# Substitutions in an antibody Fv modelled against a HEAT repeat protein

The starting design was an antibody Fv placed against a mostly helical surface of a HEAT repeat domain-containing protein from Ktedonobacteria, possibly a single domain of it. All structures, and every judgement that a substitution strengthened, weakened or maintained binding, came from computation rather than measurement.

Target sequence: MERWDARPLQSVELTQEDTGWNVVELESRKNLHSKIHELIDLTINSTLSTSDFHYHLHLCQTQYGKHFTTQLVRSLQRTDAVEREAVVWLLTQLRDPEAIPLLRKLSQQPHYSRAIRLSAALTLAGLGATDEMLQTPARRFYAIS

Starting Fv: VH: QVQLQESGPGLVKPSETLSLTCTVSGFSVSRAFWHWVRQAPGKGLEWLGVISKDGFISYNTPFTSRLTISVDTSKNQFSLKLSSVTAADTAVYYCARLLTDGLDHWGQGTLVTVSS VL: EIVLTQSPDFQSVTPKEKVTITCRASQSVRKSLHWYQQKPDQSPKLLIKHASELESGIPSRFSGSGSGTDFTLTINSLEAEDAATYYCQQSFSKKFTFGQGTKLEIK

Structure prediction before any mutation:
Amino acid sequence: MERWDARPLQSVELTQEDTGWNVVELESRKNLHSKIHELIDLTINSTLSTSDFHYHLHLCQTQYGKHFTTQLVRSLQRTDAVEREAVVWLLTQLRDPEAIPLLRKLSQQPHYSRAIRLSAALTLAGLGATDEMLQTPARRFYAIS
Amino acid sequence: QVQLQESGPGLVKPSETLSLTCTVSGFSVSRAFWHWVRQAPGKGLEWLGVISKDGFISYNTPFTSRLTISVDTSKNQFSLKLSSVTAADTAVYYCARLLTDGLDHWGQGTLVTVSS
Amino acid sequence: EIVLTQSPDFQSVTPKEKVTITCRASQSVRKSLHWYQQKPDQSPKLLIKHASELESGIPSRFSGSGSGTDFTLTINSLEAEDAATYYCQQSFSKKFTFGQGTKLEIK
């Protein structure tokens, strides 16, 4: 995956149906969506090291718990292929086993596009979810070694 | 109401180990990232390092060989050890919390003097 | 290492005046830039987080702006109690850094 300076990201807006959270949780959900948007942008448009990304991912897991993993998996539904590849990489670095059932469901649902289903399947492979947990760094491993 | 309080010896001899503990009340040490920051007399703030309960650790580069930060979840505390101290390590030491953005809670600070 | 450079180092200001303090990062920190106030013999206090978000309990005369490498803290009507040293800090990297500080005094 290449990094693009100033590449704009696709906007994601909350709807009322997405707001099953109470008022305090609604503000937390908006902050979580904004943080995920920022992480995707950083993956595409920055030179942060993999260990800096692990820091940001750990911070988000500490703050948002299982909601972080759930919303990051849902971000595979982006229409931009570069953004989806960023999400695949982030999920692979996060290595949260709670993502696996969600990714399996996403990869097998026929109403999702082939691109989305493939991205979920690639993420599952990166997590080692078919046989064993074997993980290599995502597309950034060329720059890290 | 989150409160952080540093404790430990105020005087340490050169070449010995500086050891401090931050006691956290009103918030679980398992739910945030915990930082140490110091300030030499008349000088600016110097970041030392961070720890989280899940084992994330980062140290400021000059301190990587001398600094150890640890967490004790049973006591709701986190600690700093700085080995082989010199007079240059004389400073006020602060503990601080990172929840999402910015260090939003700080201890009152404790002065540690390194002197014979 | 991401170096943060503040300007000015020192400023003597008249009450009710507008004060501007700048922070320049050696590389982009996006919006992961925060501002602190430290009064003599006190702990630092978070004023502004994420470049422009006012922390709870901070007077609205304080504001922050900027993104990337250039950031500004503004005090829109200086009060005598605002005499303090101000620091910027980045959390973009896992290794945090602070600016060198800007000391404000009242004329």

Binder residues carry the prefix H: (heavy chain) or L: (light chain), and unprefixed residues belong to the target. Numbering is sequential along each chain.

On the heavy chain, H:Phe33 lay against Tyr55, His58, Leu59 and Thr62, while H:Phe56 met Tyr55 and His58, H:Leu98 met Leu59, and H:Thr100 met Gln63. On the light chain, L:Arg30 formed a salt bridge with Asp41 and rested on Leu42. L:Phe92 covered Leu42 and Leu48, with its backbone hydrogen-bonded to His56. L:Lys94 hydrogen-bonded to Ser51 and, through its backbone, to Asp52, and it joined L:Phe96 against Tyr55.

## 1. H:Leu99Ser

This substitution put a small polar residue in place of a CDR-H3 leucine that only grazed Leu59 and Gln63. Predicted affinity was essentially unchanged, and the starting design remained the parent sequence. The backbone of H:Ser99 hydrogen-bonded to Gln63, and that of L:Ser91 to Tyr55. The leucine side chain apparently contributed little, and the added bonds brought no net benefit.

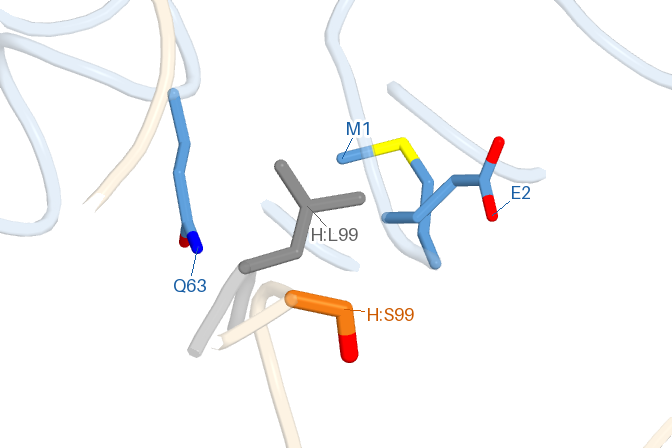
H:Leu99Ser is shown near target Met1, Glu2 and Gln63, with the old side chain gray, the new one orange and target residues blue. Here and below, any dashes link polar atoms that lie close in one sampled model; the description keeps to bonds found in a majority of the models.

## 2. H:Phe33Tyr

A hydroxyl was added to the CDR-H1 ring that contacted Tyr55, His58, Leu59 and Thr62. The mutant was predicted to bind far worse. It could not be placed reliably on the target, so its contacts were unknown. The hydroxyl may have crowded a closely fitted site or been buried without a hydrogen-bond partner.

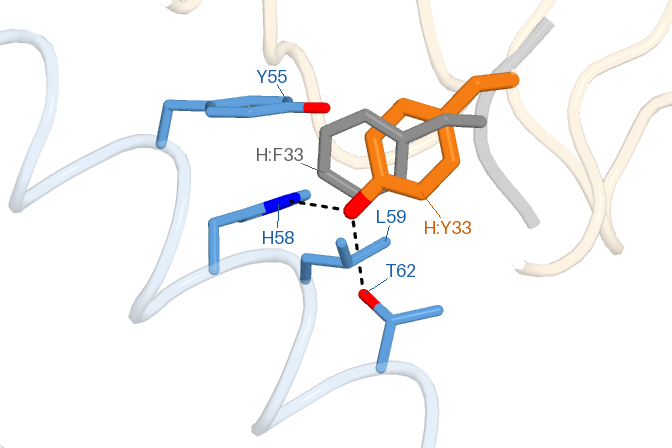
H:Phe33Tyr is shown with target Tyr55, His58, Leu59 and Thr62.

## 3. H:Ala32Tyr

The neighbouring alanine, in marginal contact with Thr62, was exchanged for a large aromatic residue. Predicted affinity decreased. No dependable binding arrangement emerged, and one possible reading was that the loop had little room for a ring at this position.

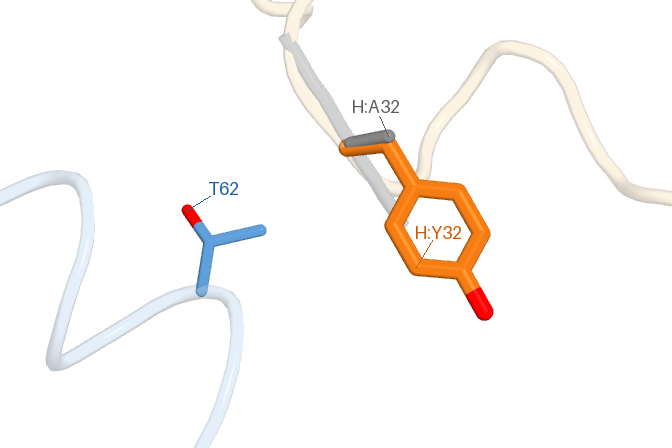
H:Ala32Tyr is superimposed on the parent complex beside target Thr62.

## 4. H:Ala32Gln

The same alanine at the edge of Thr62 was changed to glutamine, which is polar and more flexible than tyrosine. This mutant came out behind in the prediction. Its position on the target was uncertain, but the result suggested that flexibility and hydrogen-bonding capacity did not make up for added size.

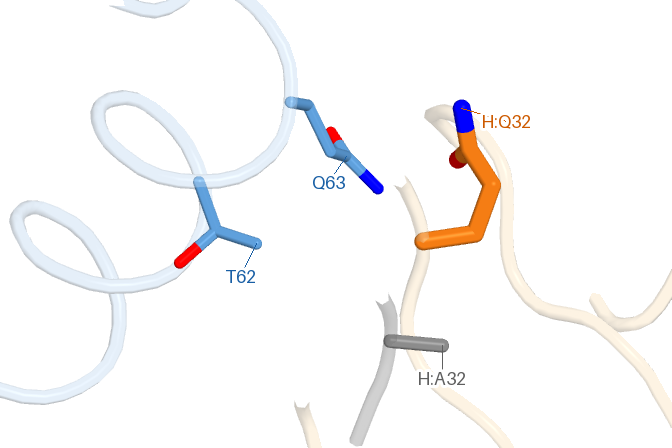
H:Ala32Gln is shown with target Thr62 and Gln63.

## 5. H:Phe33Asn

A short amide replaced the ring lying across Tyr55, His58, Leu59 and Thr62. Predicted affinity was lower than that of the parent sequence. The modelled complex was too uncertain to interpret, although asparagine would be expected to cover much less of this partly hydrophobic helix face.

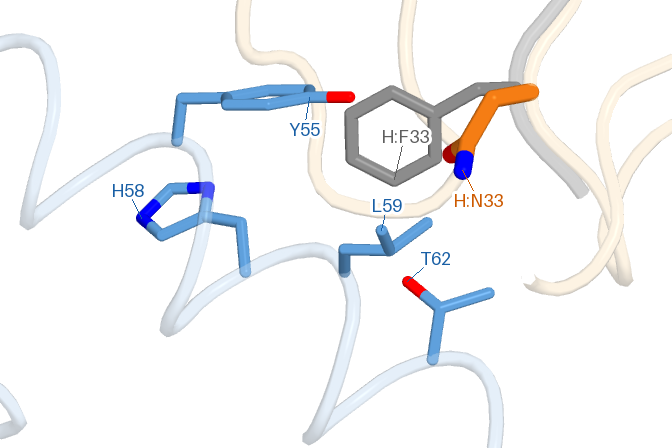
H:Phe33Asn is overlaid on the parent complex with target Tyr55, His58, Leu59 and Thr62.

## 6. H:Asp54Asn

A CDR-H2 aspartate with no consistent target contact was converted to its neutral amide. The mutant came out ahead in the prediction and became the parent sequence. H:Asn54 formed a hydrogen bond to Thr62. Asparagine is about the size of aspartate but can donate as well as accept hydrogen bonds, and it sheds water more easily. Either property may have suited the uncharged threonine.

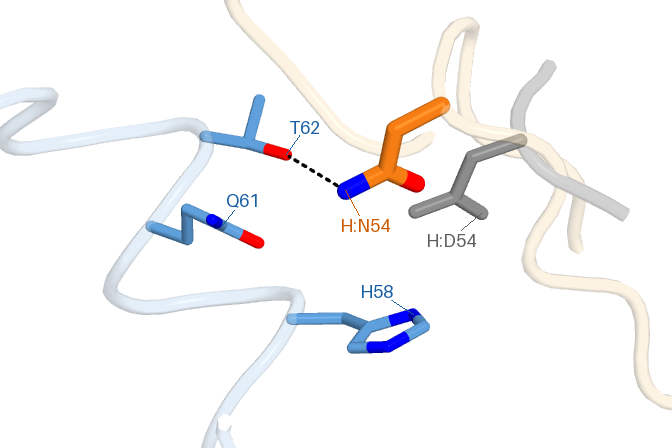
H:Asp54Asn is shown with target His58, Gln61 and Thr62.

## 7. H:Phe33Arg

With H:Asn54 in place, the phenylalanine on Tyr55, His58, Leu59 and Thr62 was replaced by a long, positively charged residue. Predicted affinity stayed about level, and the substitution was not retained. The Fv adopted a different orientation, in which H:Arg33 lay against Asn45 and hydrogen-bonded to its backbone. The result therefore did not show that arginine could fill the phenylalanine's original site.

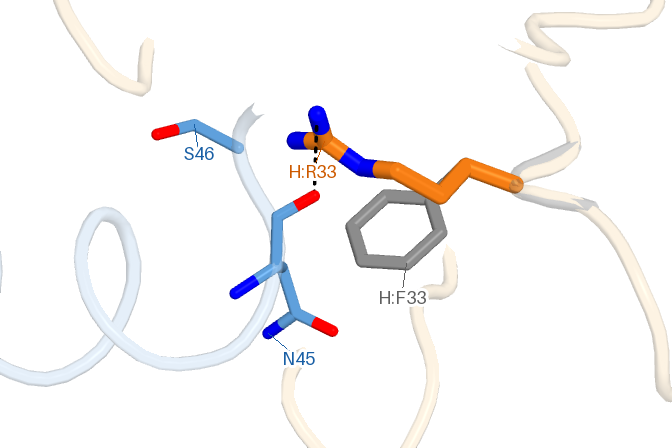
H:Phe33Arg is shown near target Asn45 and Ser46, with the parent Fv superimposed on the mutant complex.

## 8. H:Phe33Tyr with H:Asn54

Tyrosine was again substituted for the ring contacting Tyr55, His58, Leu59 and Thr62, now in the updated parent sequence. Predicted affinity decreased sharply. As before, no reliable placement was found. The agreement between backgrounds suggested that the site itself tolerated the extra hydroxyl poorly.

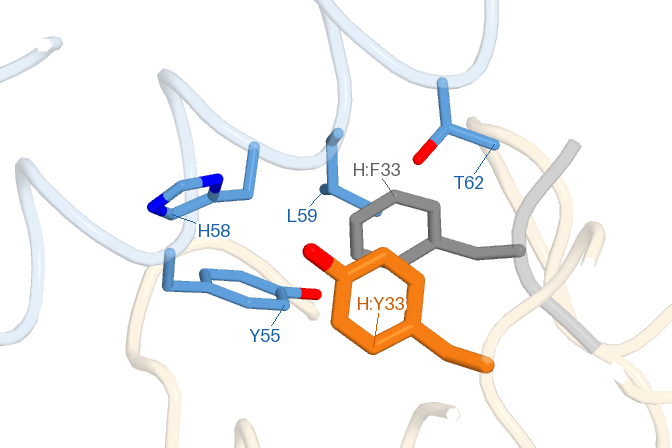
H:Phe33Tyr is drawn among target Tyr55, His58, Leu59 and Thr62.

## 9. H:Ala32His

Histidine took the place of the alanine that lightly brushed Thr62. The mutant was predicted to bind worse. H:His32 still made only glancing contact with Thr62, and the Fv shifted. Although the L:Ser91 backbone gained a hydrogen bond to Tyr55, H:Phe33 lost its packing against Thr62, and H:Leu98 against Tyr55 and Leu59. Extra bulk here probably disturbed nearby packing, which would also fit the tyrosine and glutamine results.

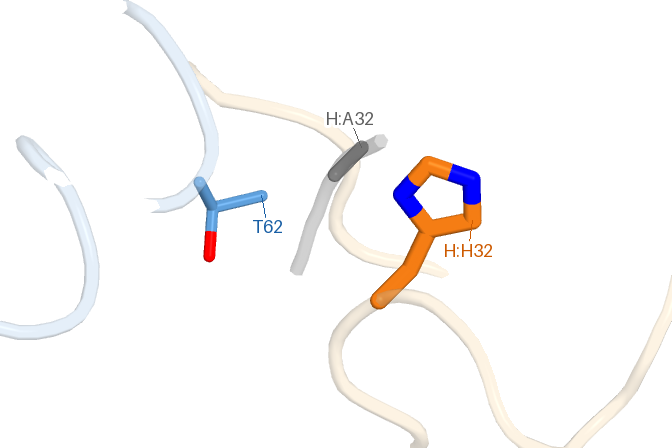
H:Ala32His is shown beside target Thr62.

## 10. L:Phe92Asp

Aspartate replaced the CDR-L3 phenylalanine that covered Leu42 and Leu48 and bonded to His56 through its backbone. Predicted affinity was much lower. The prediction gave no trustworthy complex, but a carboxylate would be a poor partner for two leucines, which offer nothing to replace the water around its charge.

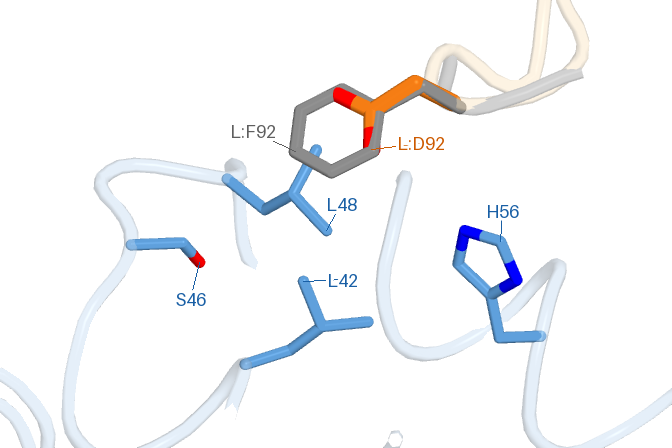
L:Phe92Asp is overlaid on the parent complex with target Leu42, Ser46, Leu48 and His56.

## 11. L:Phe96Leu

The CDR-L3 ring resting on Tyr55 was exchanged for a smaller aliphatic side chain. Mutant and parent came out roughly even in the prediction, and phenylalanine was kept. L:Leu96 scarcely reached Tyr55. Close aromatic contact from this position thus seemed dispensable, perhaps because other binder residues also surrounded that tyrosine.

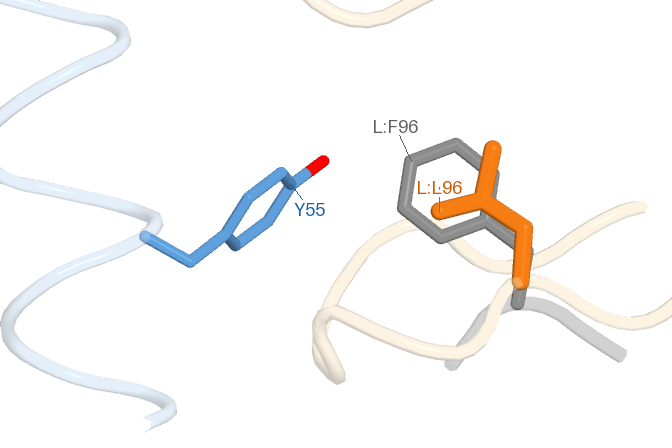
L:Phe96Leu is shown beside target Tyr55.

## 12. L:Phe92Leu

Leucine was substituted for the phenylalanine whose ring met Leu42 and Leu48 and whose backbone bonded to His56. Predicted affinity increased, and L:Leu92 joined H:Asn54 in the parent sequence. The leucine preserved these contacts, while L:His50 gained a hydrogen bond to Glu38. A compact, branched hydrophobic residue may have fitted the leucine patch more comfortably and allowed the light chain to settle against the target.

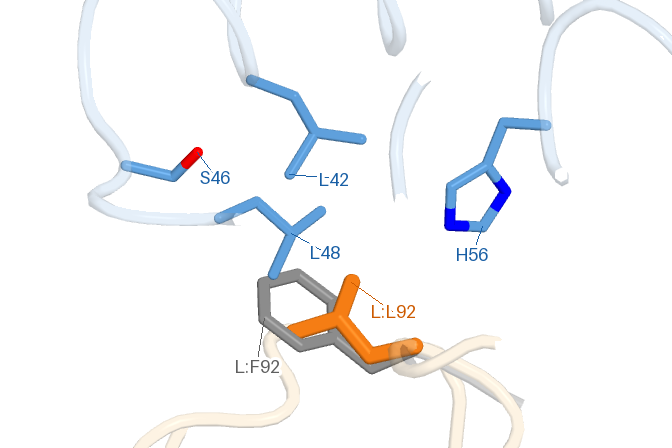
L:Phe92Leu is shown with target Leu42, Ser46, Leu48 and His56.

## 13. L:Leu92Gly

Glycine removed the side chain on Leu42 and Leu48 from the residue that also made the backbone bond to His56. This mutant came out far behind in the prediction. It had no well-defined position on the target. Glycine could in principle keep the backbone bond, so lost hydrophobic contact, possibly with a looser loop, was the likelier cause.

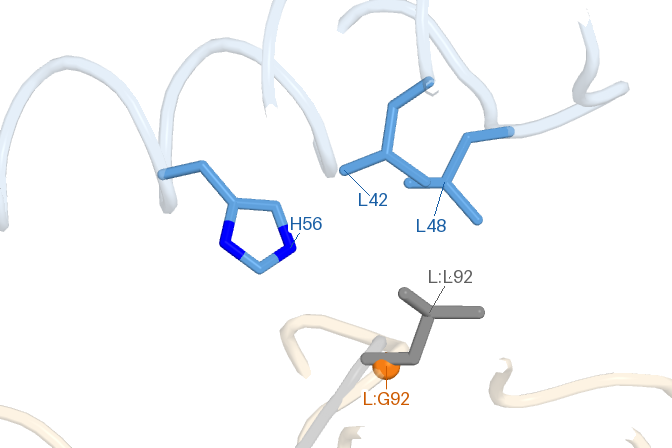
L:Leu92Gly is superimposed on the parent complex with target Leu42, Leu48 and His56.

## 14. L:Ser91Phe

The adjacent serine, which skimmed Tyr55 and His56, was enlarged to phenylalanine. The resulting Fv was predicted to bind worse. The ring engaged those residues no more firmly than serine had, while H:Leu98 lost its contact with Tyr55 and L:His50 its bond to Glu38. The added volume appeared to unsettle surrounding interactions without supplying useful packing.

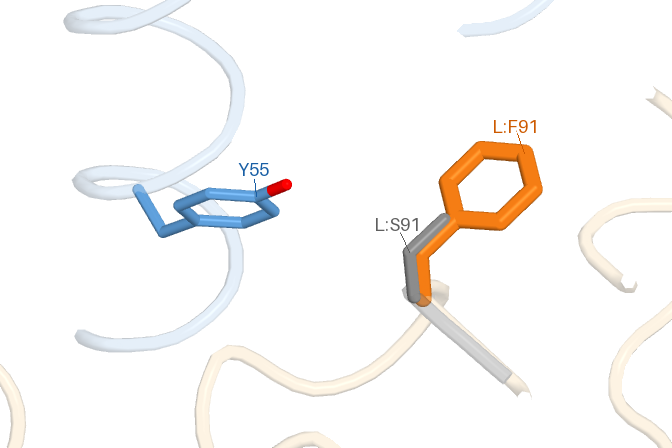
L:Ser91Phe is shown near target Tyr55, with the parent Fv overlaid on the mutant complex.

## 15. L:Ser32Tyr

A CDR-L1 serine that lacked any persistent target contact was enlarged to tyrosine. Predicted affinity was higher, and the substitution was carried into the parent sequence. L:Tyr32 hydrogen-bonded to Lys35 and lay against Glu38 and His56, although the bond from L:His50 to Glu38 disappeared. Tyrosine probably spanned a gap that serine could not, putting both its ring and its hydroxyl to use.

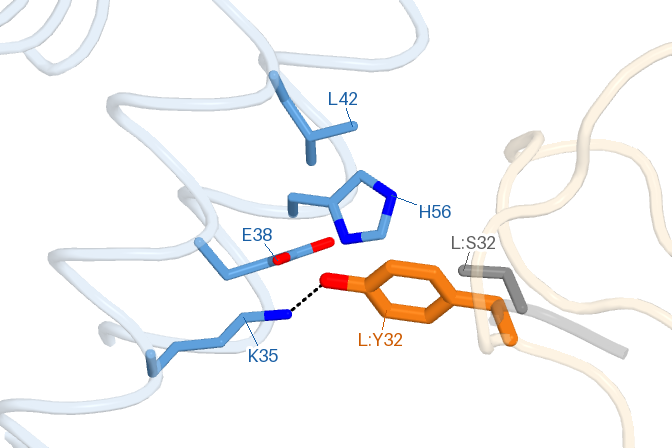
L:Ser32Tyr is shown with target Lys35, Glu38, Leu42 and His56.

## 16. L:Leu92Gln

Glutamine replaced the leucine, which in this parent sequence contacted Leu48 and retained the backbone bond to His56. A large decrease in predicted affinity followed. The Fv sat in a different orientation, and L:Gln92 made no stable contact with the target. Because glutamine is close to leucine in size, the result pointed to a need for nonpolar character, consistent with the other mutants at this position.

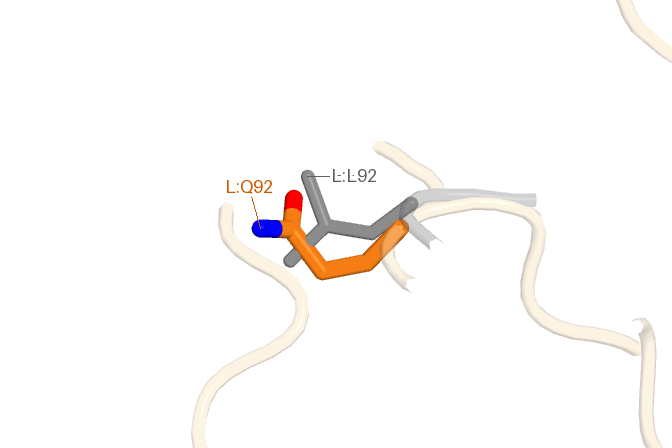
L:Leu92Gln is shown with the parent Fv superimposed on the mutant complex and no target residue near enough to draw.

## 17. H:Phe33Asn with H:Asn54, L:Tyr32 and L:Leu92

Asparagine was introduced again at the phenylalanine that still spanned Tyr55, His58, Leu59 and Thr62. The mutant was predicted to bind much worse than the parent sequence. The Fv moved on the target, and H:Asn33 made only faint contact with Tyr55 and Leu59. The substitutions retained elsewhere apparently could not compensate for the ring's broad packing surface.

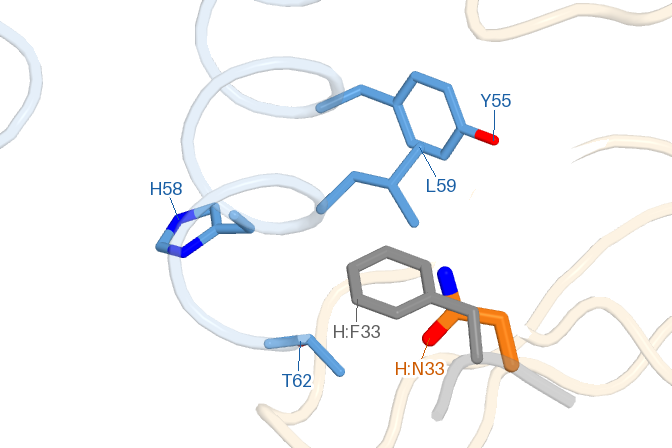
H:Phe33Asn is drawn among target Tyr55, His58, Leu59 and Thr62.

## Final design

The best design combined H:Asp54Asn, L:Phe92Leu and L:Ser32Tyr and was predicted to bind far better than the starting Fv. Its interface was modelled with moderate confidence. Most starting contacts persisted, joined by those of L:Tyr32 and a hydrogen bond from L:Ser93 to Asp52. The bond from H:Asn54 to Thr62 was not among the main final contacts, so its lasting role was uncertain.

Final Fv: VH: QVQLQESGPGLVKPSETLSLTCTVSGFSVSRAFWHWVRQAPGKGLEWLGVISKNGFISYNTPFTSRLTISVDTSKNQFSLKLSSVTAADTAVYYCARLLTDGLDHWGQGTLVTVSS VL: EIVLTQSPDFQSVTPKEKVTITCRASQSVRKYLHWYQQKPDQSPKLLIKHASELESGIPSRFSGSGSGTDFTLTINSLEAEDAATYYCQQSLSKKFTFGQGTKLEIK

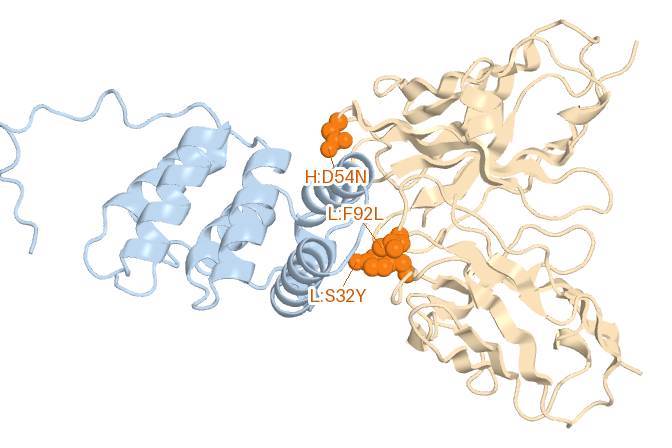
The final complex is shown with the target pale blue, the binder pale orange and side chains that differ from the start as orange spheres.

## What the predictions favored

The predictions favored hydrophobic coverage of the helix face bearing Tyr55, His58, Leu59 and Thr62. H:Phe33 was central, accompanied by H:Phe56 and H:Leu98, whereas L:Phe96 could give way to leucine. The patch around Leu42 and Leu48 called for a nonpolar side chain at L:92, with leucine preferred to phenylalanine. Around these patches, the favored residues were a tyrosine at L:32 reaching Lys35, Glu38 and His56, and a neutral amide at H:54. The polar contacts of L:Arg30 with Asp41 and of L:Lys94 with Ser51 and Asp52 appeared in both starting and final models but were not tested by substitution.

The predictions disfavored tyrosine or asparagine at H:33, where arginine held level only in a different orientation, and aspartate, glutamine or glycine at L:92. They also disfavored enlarging H:Ala32 or L:Ser91. Added bulk seemed useful where it could bridge an open gap, and costly where a small residue already grazed the target beside the main packing contacts.